# Changing a minibinder against a MarR-type protein

The target is an HTH marR-type domain-containing protein from a marine metagenome.

Target sequence: MECGELIKQYLLNLLVVFRKNIRGQKYTLQQILILATIPDKGMDLTSLAEKIGVDNSTVTRLVDGMVRLDLVDKKKSYLDKRITIVSLTEKGDQTSEEIEKKLDIIGEEIFNQISMEHQNDIKESLLSFHWALLKYNNKV

Starting binder sequence: MSEETKEIIEKLKKMIKRLEIIIEFLKRIIEKVFQENKERNDPKAAMIIIILQKIIRKLYRIIRFLRKKIEELER

Every structure and binding change described here is a computational prediction, not an experimental observation.

## N41D

The binder's Asn41, in the loop between its two helices, hydrogen-bonds to the target's Ser128. Would the N41D candidate bind more weakly than the starting sequence, or more strongly?

Prediction: More strongly, most likely. Asp41 keeps the hydrogen bond and adds a negative charge, so the contacts alone do not explain the gain. This candidate becomes the parent sequence, on which further changes are made.

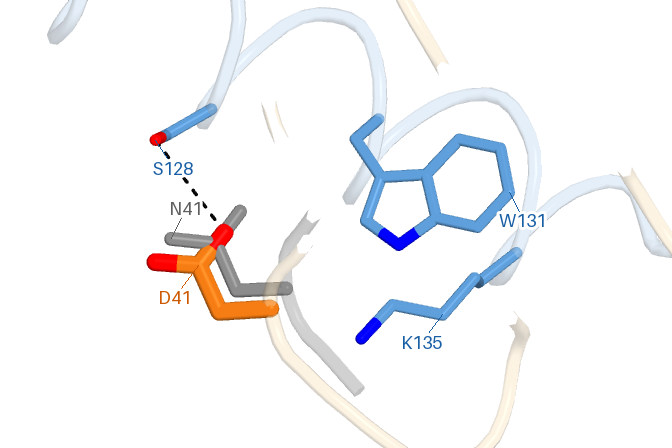
N41D near the target's Ser128, Trp131 and Lys135, with the old side chain gray, the new one orange and target residues blue. The close-ups each come from a single predicted structure, whose polar contacts are dashed; the text follows the consensus of the predictions, so the two can differ.

## I30F and R57L

Ile30, in the binder's first helix, rests against the target's Val140, and Arg57, in the second, forms a salt bridge with the target's Glu100. Do I30F and R57L weaken the interaction?

Prediction: Yes, severely. No reliable bound arrangement emerges, and the parent sequence stays. Leucine cannot pair with a carboxylate and phenylalanine may crowd Val140, so either change could be responsible.

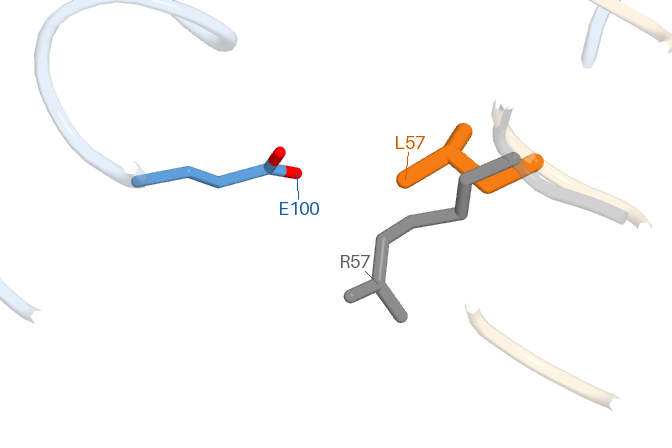
R57L beside the target's Glu100.

## F34M and R67Y

The binder's Phe34, in the first helix, nestles among the target's Trp131, Leu134, Lys135, Asn138, Lys139 and Val140. Arg67, in the second, pairs with the target's Asp40 but lies near its positive Lys41. Are F34M and R67Y an upgrade for binding?

Prediction: No, they are a steep downgrade. The candidate has no dependable placement and is dropped. Flexible methionine may be a poor substitute for a broad ring, though the loss of Arg67's charge could also matter.

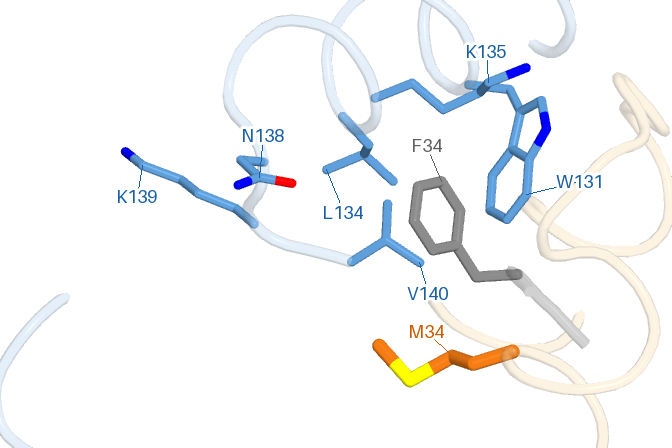
F34M among the target's Trp131, Leu134, Lys135, Asn138, Lys139 and Val140.

## D42S and Y60H

The binder's loop residue Asp42 lies against the target's Trp131, while Tyr60, in the second helix, touches the target's Pro39 and Asp40. Would D42S with Y60H bind more weakly than the parent sequence, or more strongly?

Prediction: More strongly, most likely. Ser42 still touches Trp131, although the binder's Ile49 no longer does, and His60 both contacts and hydrogen-bonds to Asp40. The new bond may help, as may removing a charge beside the tryptophan ring. Both changes enter the parent sequence.

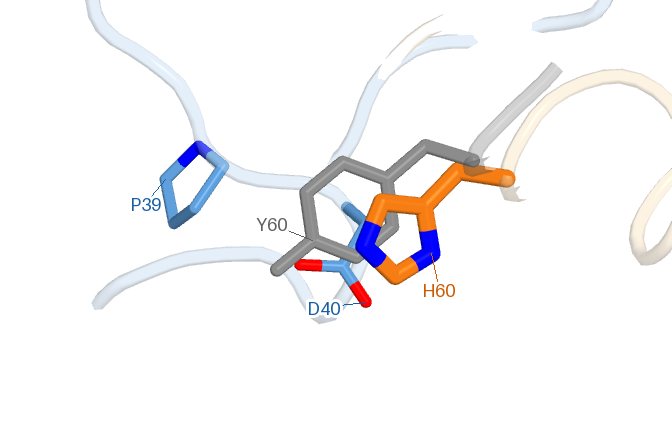
Y60H beside the target's Pro39 and Asp40.

## E31Y and K38R

Glu31, in the binder's first helix, only grazes the target's Val140, and Lys38, in the loop, hydrogen-bonds to the target's Asn138. Do E31Y and K38R weaken the interaction?

Prediction: No, it is essentially unaffected. Tyr31 finds no lasting contact and Arg38 makes the same bond as lysine, which suggests either long donor will serve. Neither change is kept.

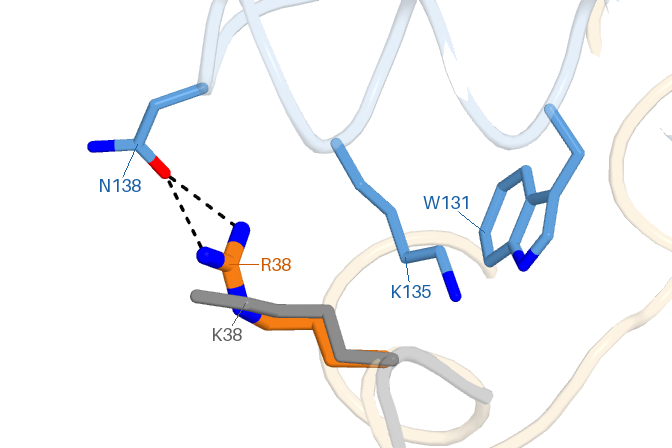
K38R near the target's Trp131, Lys135 and Asn138.

## I49W

Ile49, in the binder's second helix, sits against the target's Val140. Is I49W an upgrade for binding?

Prediction: No, it is a downgrade. Trp49 reaches the target's His130 and Leu134, and the binder's Asn37 gains a backbone hydrogen bond to Trp131. But Ile30 and Phe34 both lose Val140, and Phe34 also loses Leu134. The large ring seems to displace its neighbors, so Ile49 stays.

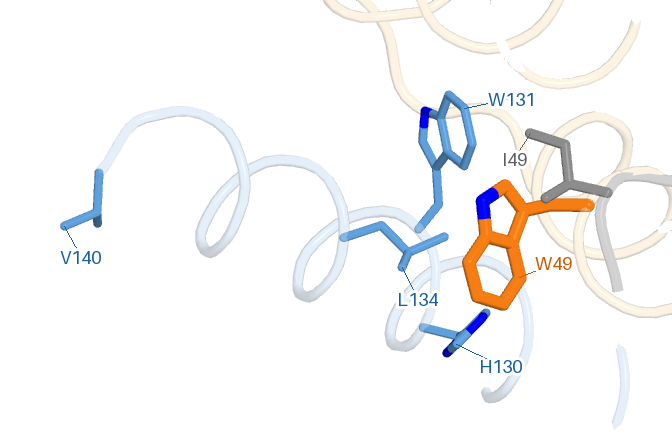
I49W among the target's His130, Trp131, Leu134 and Val140.

## R40A and K68A

The binder's loop residue Arg40 makes backbone hydrogen bonds to the target's Trp131 and Lys135. Lys68, late in the second helix, forms a salt bridge with the target's Glu90. Would R40A with K68A bind more weakly, or more strongly?

Prediction: Probably neither; roughly equal. Ala40 keeps both bonds, which need no arginine side chain. Ala68 loses the salt bridge, apparently at little cost. The parent sequence is unchanged.

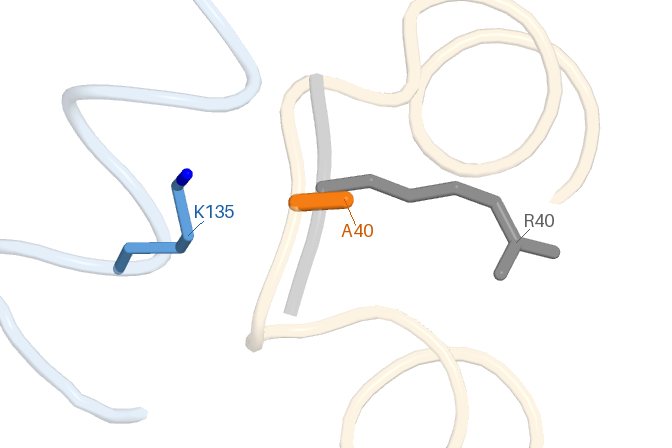
R40A beside the target's Lys135.

## R61Y and R64Y

In the binder's second helix, Arg61 forms salt bridges with the target's Asp93 and Glu100 and touches Glu97, while Arg64 also pairs with Asp93. Do R61Y and R64Y weaken the interaction?

Prediction: Yes, they weaken it. Tyr61 merely rests on Asp93, and Tyr64 touches Thr89 instead. Losing all these salt bridges to an acidic surface is the likely cost, and the candidate is set aside.

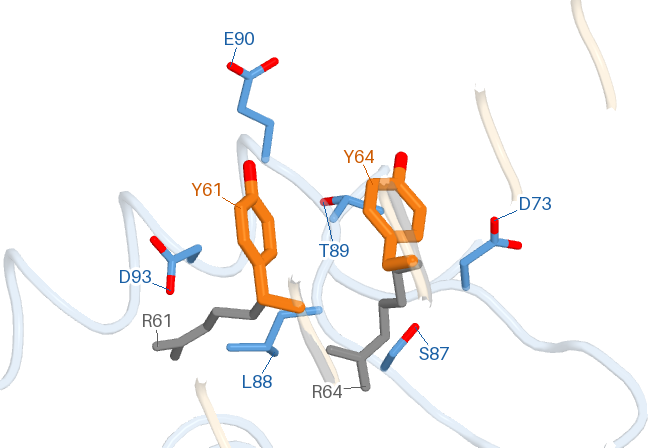
R61Y and R64Y near the target's Thr89, Glu90 and Asp93, with the old binder overlaid on the new pose.

## F34M and A46P

The binder's Phe34 contacts the target from Trp131 to Val140, and Ala46, early in the second helix, fits against the target's Leu127 and Trp131. Are F34M and A46P an upgrade for binding?

Prediction: No, they are a major downgrade. No convincing complex forms, and both are discarded. Proline can distort a helix, but F34M has now appeared in two collapses, so the blame cannot be assigned.

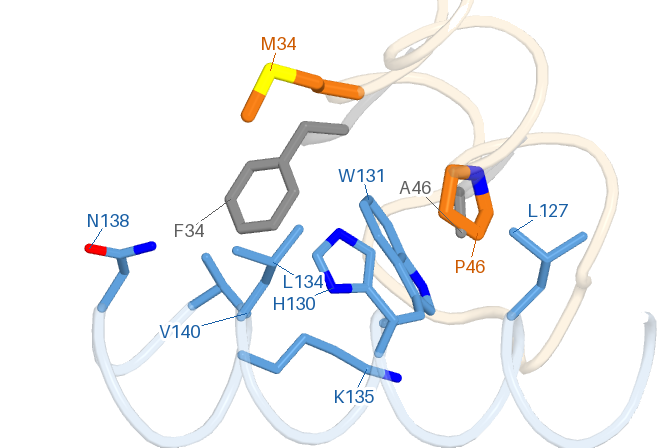
F34M and A46P near the target's Leu127, Trp131, Leu134 and Val140.

## F34P and A46F

The binder's Phe34 and Ala46 share the target's Trp131, with Ala46 also touching Leu127. Would moving the ring, through F34P and A46F, give weaker or stronger binding?

Prediction: Much weaker, most likely. The binder's position becomes uncertain, and the parent sequence stands. Proline probably disturbs the first helix while removing its ring, and phenylalanine may not fit where alanine sat.

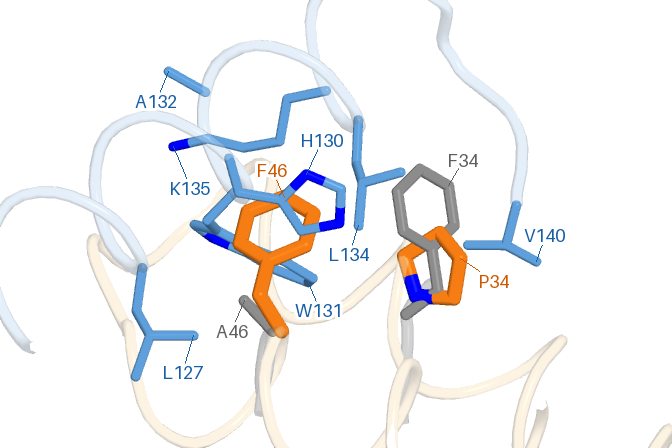
F34P and A46F overlaid on the parent pose, near the target's Leu127, Trp131 and Leu134.

## A46L

Here only the binder's Ala46 changes, at its contact with the target's Leu127 and Trp131. Does A46L weaken the interaction?

Prediction: Yes, drastically. This change alone leaves no trustworthy binding pose, so Ala46 stays. Leucine is hydrophobic and suits helices, which points to size as the problem: the surfaces probably meet too closely for a longer side chain.

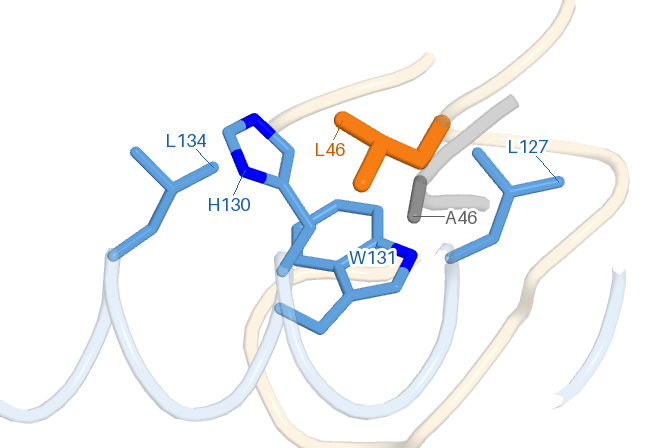
A46L among the target's Leu127, His130, Trp131 and Leu134.

## E20R and K54R

Glu20, in the binder's first helix, has no stable target contact in the parent sequence, and Lys54, in the second, just brushes the target's Asp104. Are E20R and K54R an upgrade for binding?

Prediction: Yes, they are an upgrade. Arg20 forms a salt bridge with the target's Asp40, despite lying against its positive Lys41, and Arg54 bridges Glu100 and Asp104. The binder's Arg57 also gains the target's Ala36, while His60 adds contact with Pro39 and a bond to Asp40's backbone. Arginine's long reach and broad charged tip plausibly suit these acids. Both changes join the parent sequence.

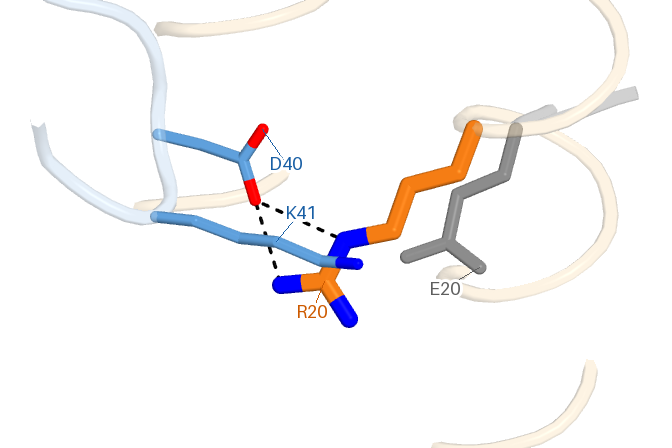
E20R beside the target's Asp40 and Lys41.

## F34Y and H60R

The binder's Phe34 sits in its cluster between the target's Trp131 and Val140. His60 touches the target's Pro39 and hydrogen-bonds to both the side chain and backbone of Asp40. Would F34Y with H60R bind more weakly, or more strongly?

Prediction: More weakly, most likely. Tyr34 hydrogen-bonds to Asn138 but loses Lys139 and Val140, and the binder's Lys38 loses its own bond to Asn138. Arg60 keeps only Pro39, so a positive charge does not guarantee pairing with Asp40. Either disruption could explain the result, and neither change is kept.

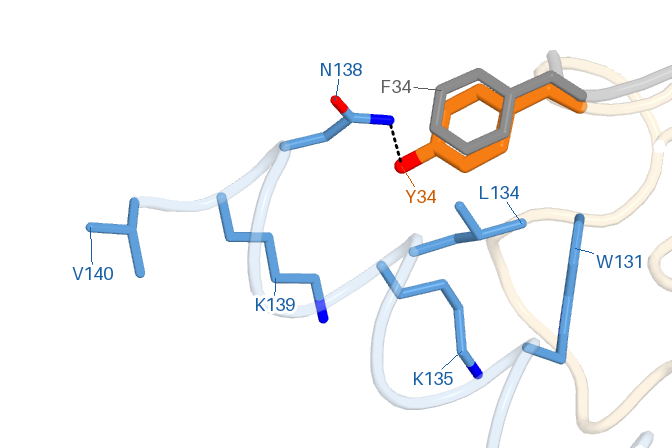
F34Y among the target's Trp131, Leu134, Lys135, Asn138, Lys139 and Val140.

## A45V and R61Q

Ala45, early in the binder's second helix, touches the target's Trp131. Arg61 pairs with the target's Asp93 and Glu100, hydrogen-bonds to Ser96 and touches Glu97. Do A45V and R61Q weaken the interaction?

Prediction: Yes, they weaken it. Val45 keeps Trp131, but the binder's nearby Pro43 loses the target's Glu124, and Gln61 only skims the three acids. Crowding at position 45 or poor contact at 61 may be the cause. The parent sequence remains.

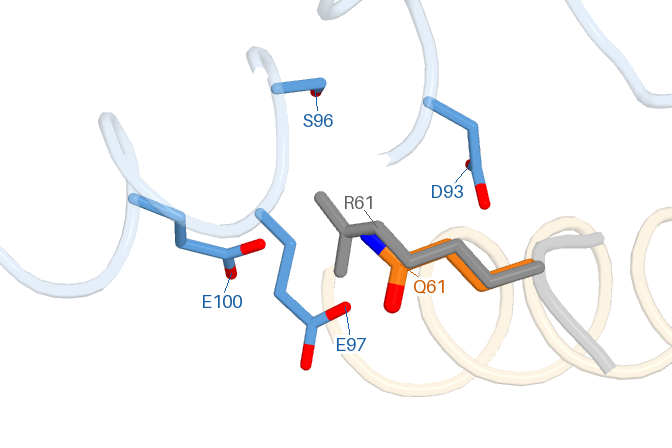
R61Q near the target's Asp93, Ser96, Glu97 and Glu100.

## A46Q and R64L

The binder's Ala46 lies against the target's Leu127 and Trp131. Arg64 now hydrogen-bonds to the backbone of the target's Ile38 and Pro39, touches Asp40 and Leu88, and pairs with Asp93. Are A46Q and R64L an upgrade for binding?

Prediction: No, they are a severe downgrade. The candidate yields no credible complex and is dropped. Glutamine probably overfills position 46, and leucine can make none of Arg64's polar bonds.

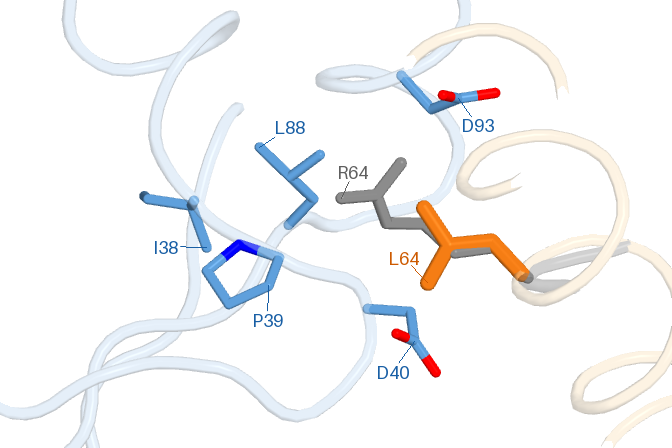
R64L near the target's Ile38, Pro39, Asp40, Leu88 and Asp93.

## F34L and R61K

The binder's Phe34 spans the target's Trp131 to Val140, and Arg61 links the target's Asp93, Ser96, Glu97 and Glu100. Would F34L with R61K bind more weakly, or more strongly?

Prediction: Far more weakly, most likely. Leu34 retains only Trp131, and the binder's Lys38 loses its bond to Asn138. Lys61 still pairs with Glu100 but simply touches Asp93. The shrunken contact at position 34 is the likelier cause, though it is not tested alone. Both changes are discarded.

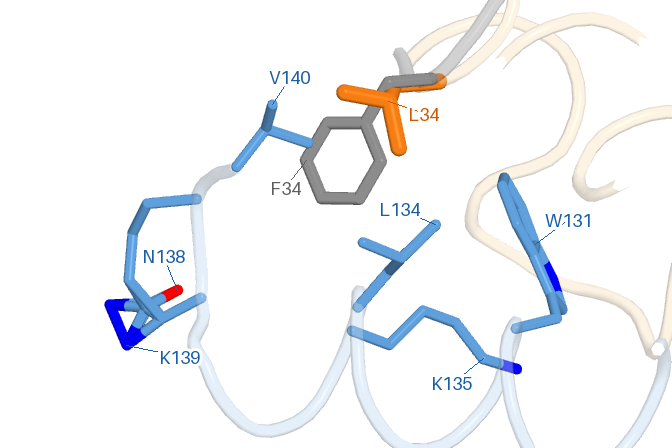
F34L among the target's Trp131, Leu134, Lys135, Asn138, Lys139 and Val140.

## R57E and I63M

In the binder's second helix, Arg57 touches the target's Ala36 and pairs with Glu100, while Ile63 rests on the target's Asp40. Do R57E and I63M weaken the interaction?

Prediction: Yes, they weaken it. Met63 keeps its contact, but Glu57 puts a negative charge beside Glu100, and repulsion is the probable cost. The binder's Arg64 and Arg67 also lose bonds to the backbone of the target's Pro39 and Asp40, respectively. The parent sequence stays.

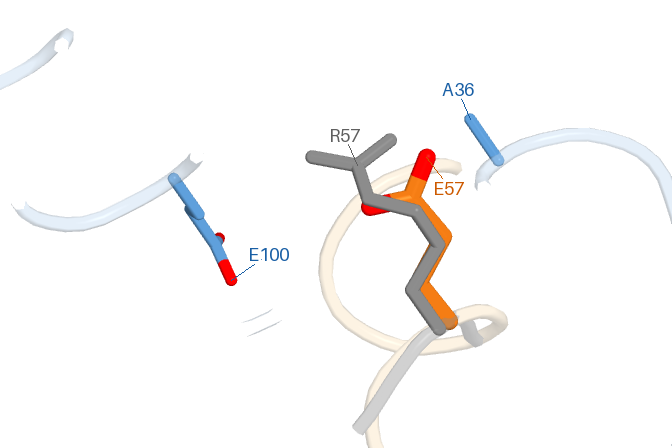
R57E near the target's Ala36 and Glu100.

## R61H and K68F

The binder's Arg61 holds salt bridges to the target's Asp93 and Glu100, and Lys68 holds one to the target's Glu90. Are R61H and K68F an upgrade for binding?

Prediction: Yes, they are an upgrade, even without those salt bridges. His61 hydrogen-bonds to Asp93 and lies against it and Glu97, while Phe68 covers Thr89 and Glu90. Close packing may compensate for the lost charges, though neither change can be credited alone. Both enter the parent sequence.

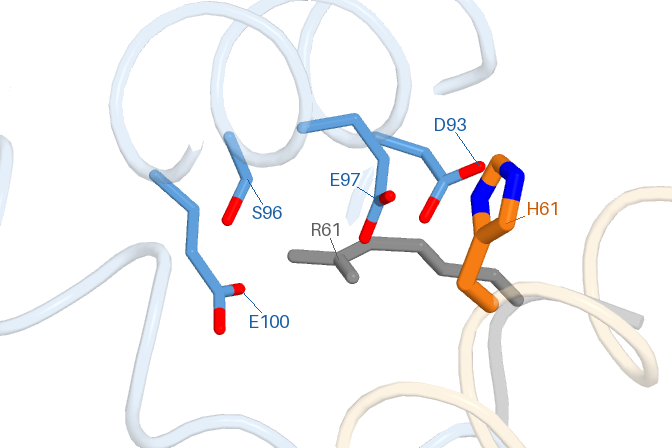
R61H near the target's Asp93, Ser96, Glu97 and Glu100.

## R57W and R64E

The binder's Arg57 pairs with the target's Glu100, and Arg64 ties the backbone of the target's Ile38 and Pro39 to Asp93. Would R57W with R64E bind more weakly, or more strongly?

Prediction: More weakly, most likely. Trp57 lies on Ala36 and Glu100 without a salt bridge. Glu64 loses arginine's polar bonds and sits against the target's Asp40 and Asp93, where its charge is probably unwelcome. The candidate is not kept.

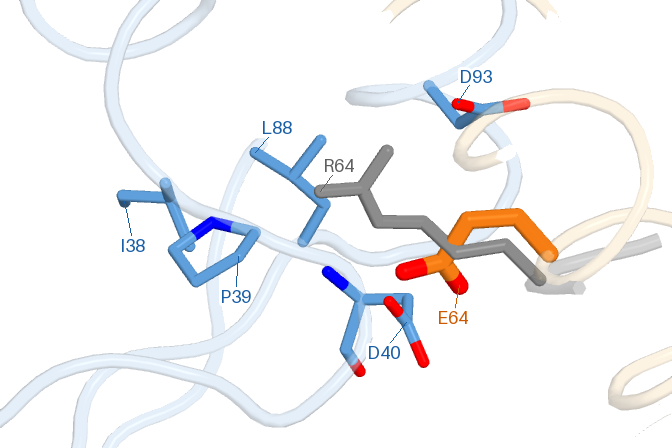
R64E near the target's Ile38, Pro39, Asp40, Leu88 and Asp93.

## What this target wants from a binder

The best design carries E20R, N41D, D42S, K54R, Y60H, R61H and K68F. It has a confidently modelled interface and is predicted to bind far better than the starting sequence.

Final binder sequence: MSEETKEIIEKLKKMIKRLRIIIEFLKRIIEKVFQENKERDSPKAAMIIIILQRIIRKLHHIIRFLRFKIEELER

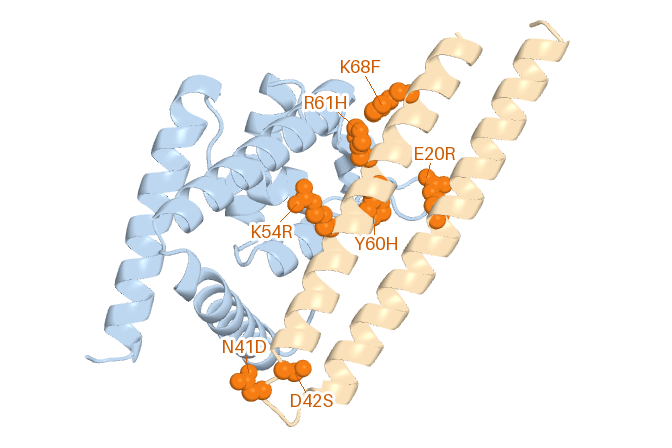
The final complex, with the target pale blue, the binder pale orange and changed side chains as orange spheres.

Around the target's Leu127, Trp131, Leu134 and Val140, the predictions favor a close hydrophobic fit: phenylalanine at binder position 34, tiny alanine at 46 and moderately sized isoleucine at 49. Every candidate replacing Phe34 fares worse, though always alongside another change. The binder's loop is more tolerant, accepting alanine at 40 and arginine at 38. Asp41 helps for unclear reasons and has no evident target contact in the final model.

Across the target's Asp40, Asp93, Glu100 and Asp104, the predictions favor arginines at binder positions 20, 54, 57 and 64, with hydrogen-bonding histidines at 60 and 61. Not every salt bridge appears necessary, and position 68 accommodates phenylalanine against the target's Thr89 and Glu90. Most support for these choices comes from paired changes.

The predictions argue against extra bulk at binder positions 46 and 49, giving up Phe34, placing proline in these helical contacts, and putting acidic or uncharged side chains at 57 and 64.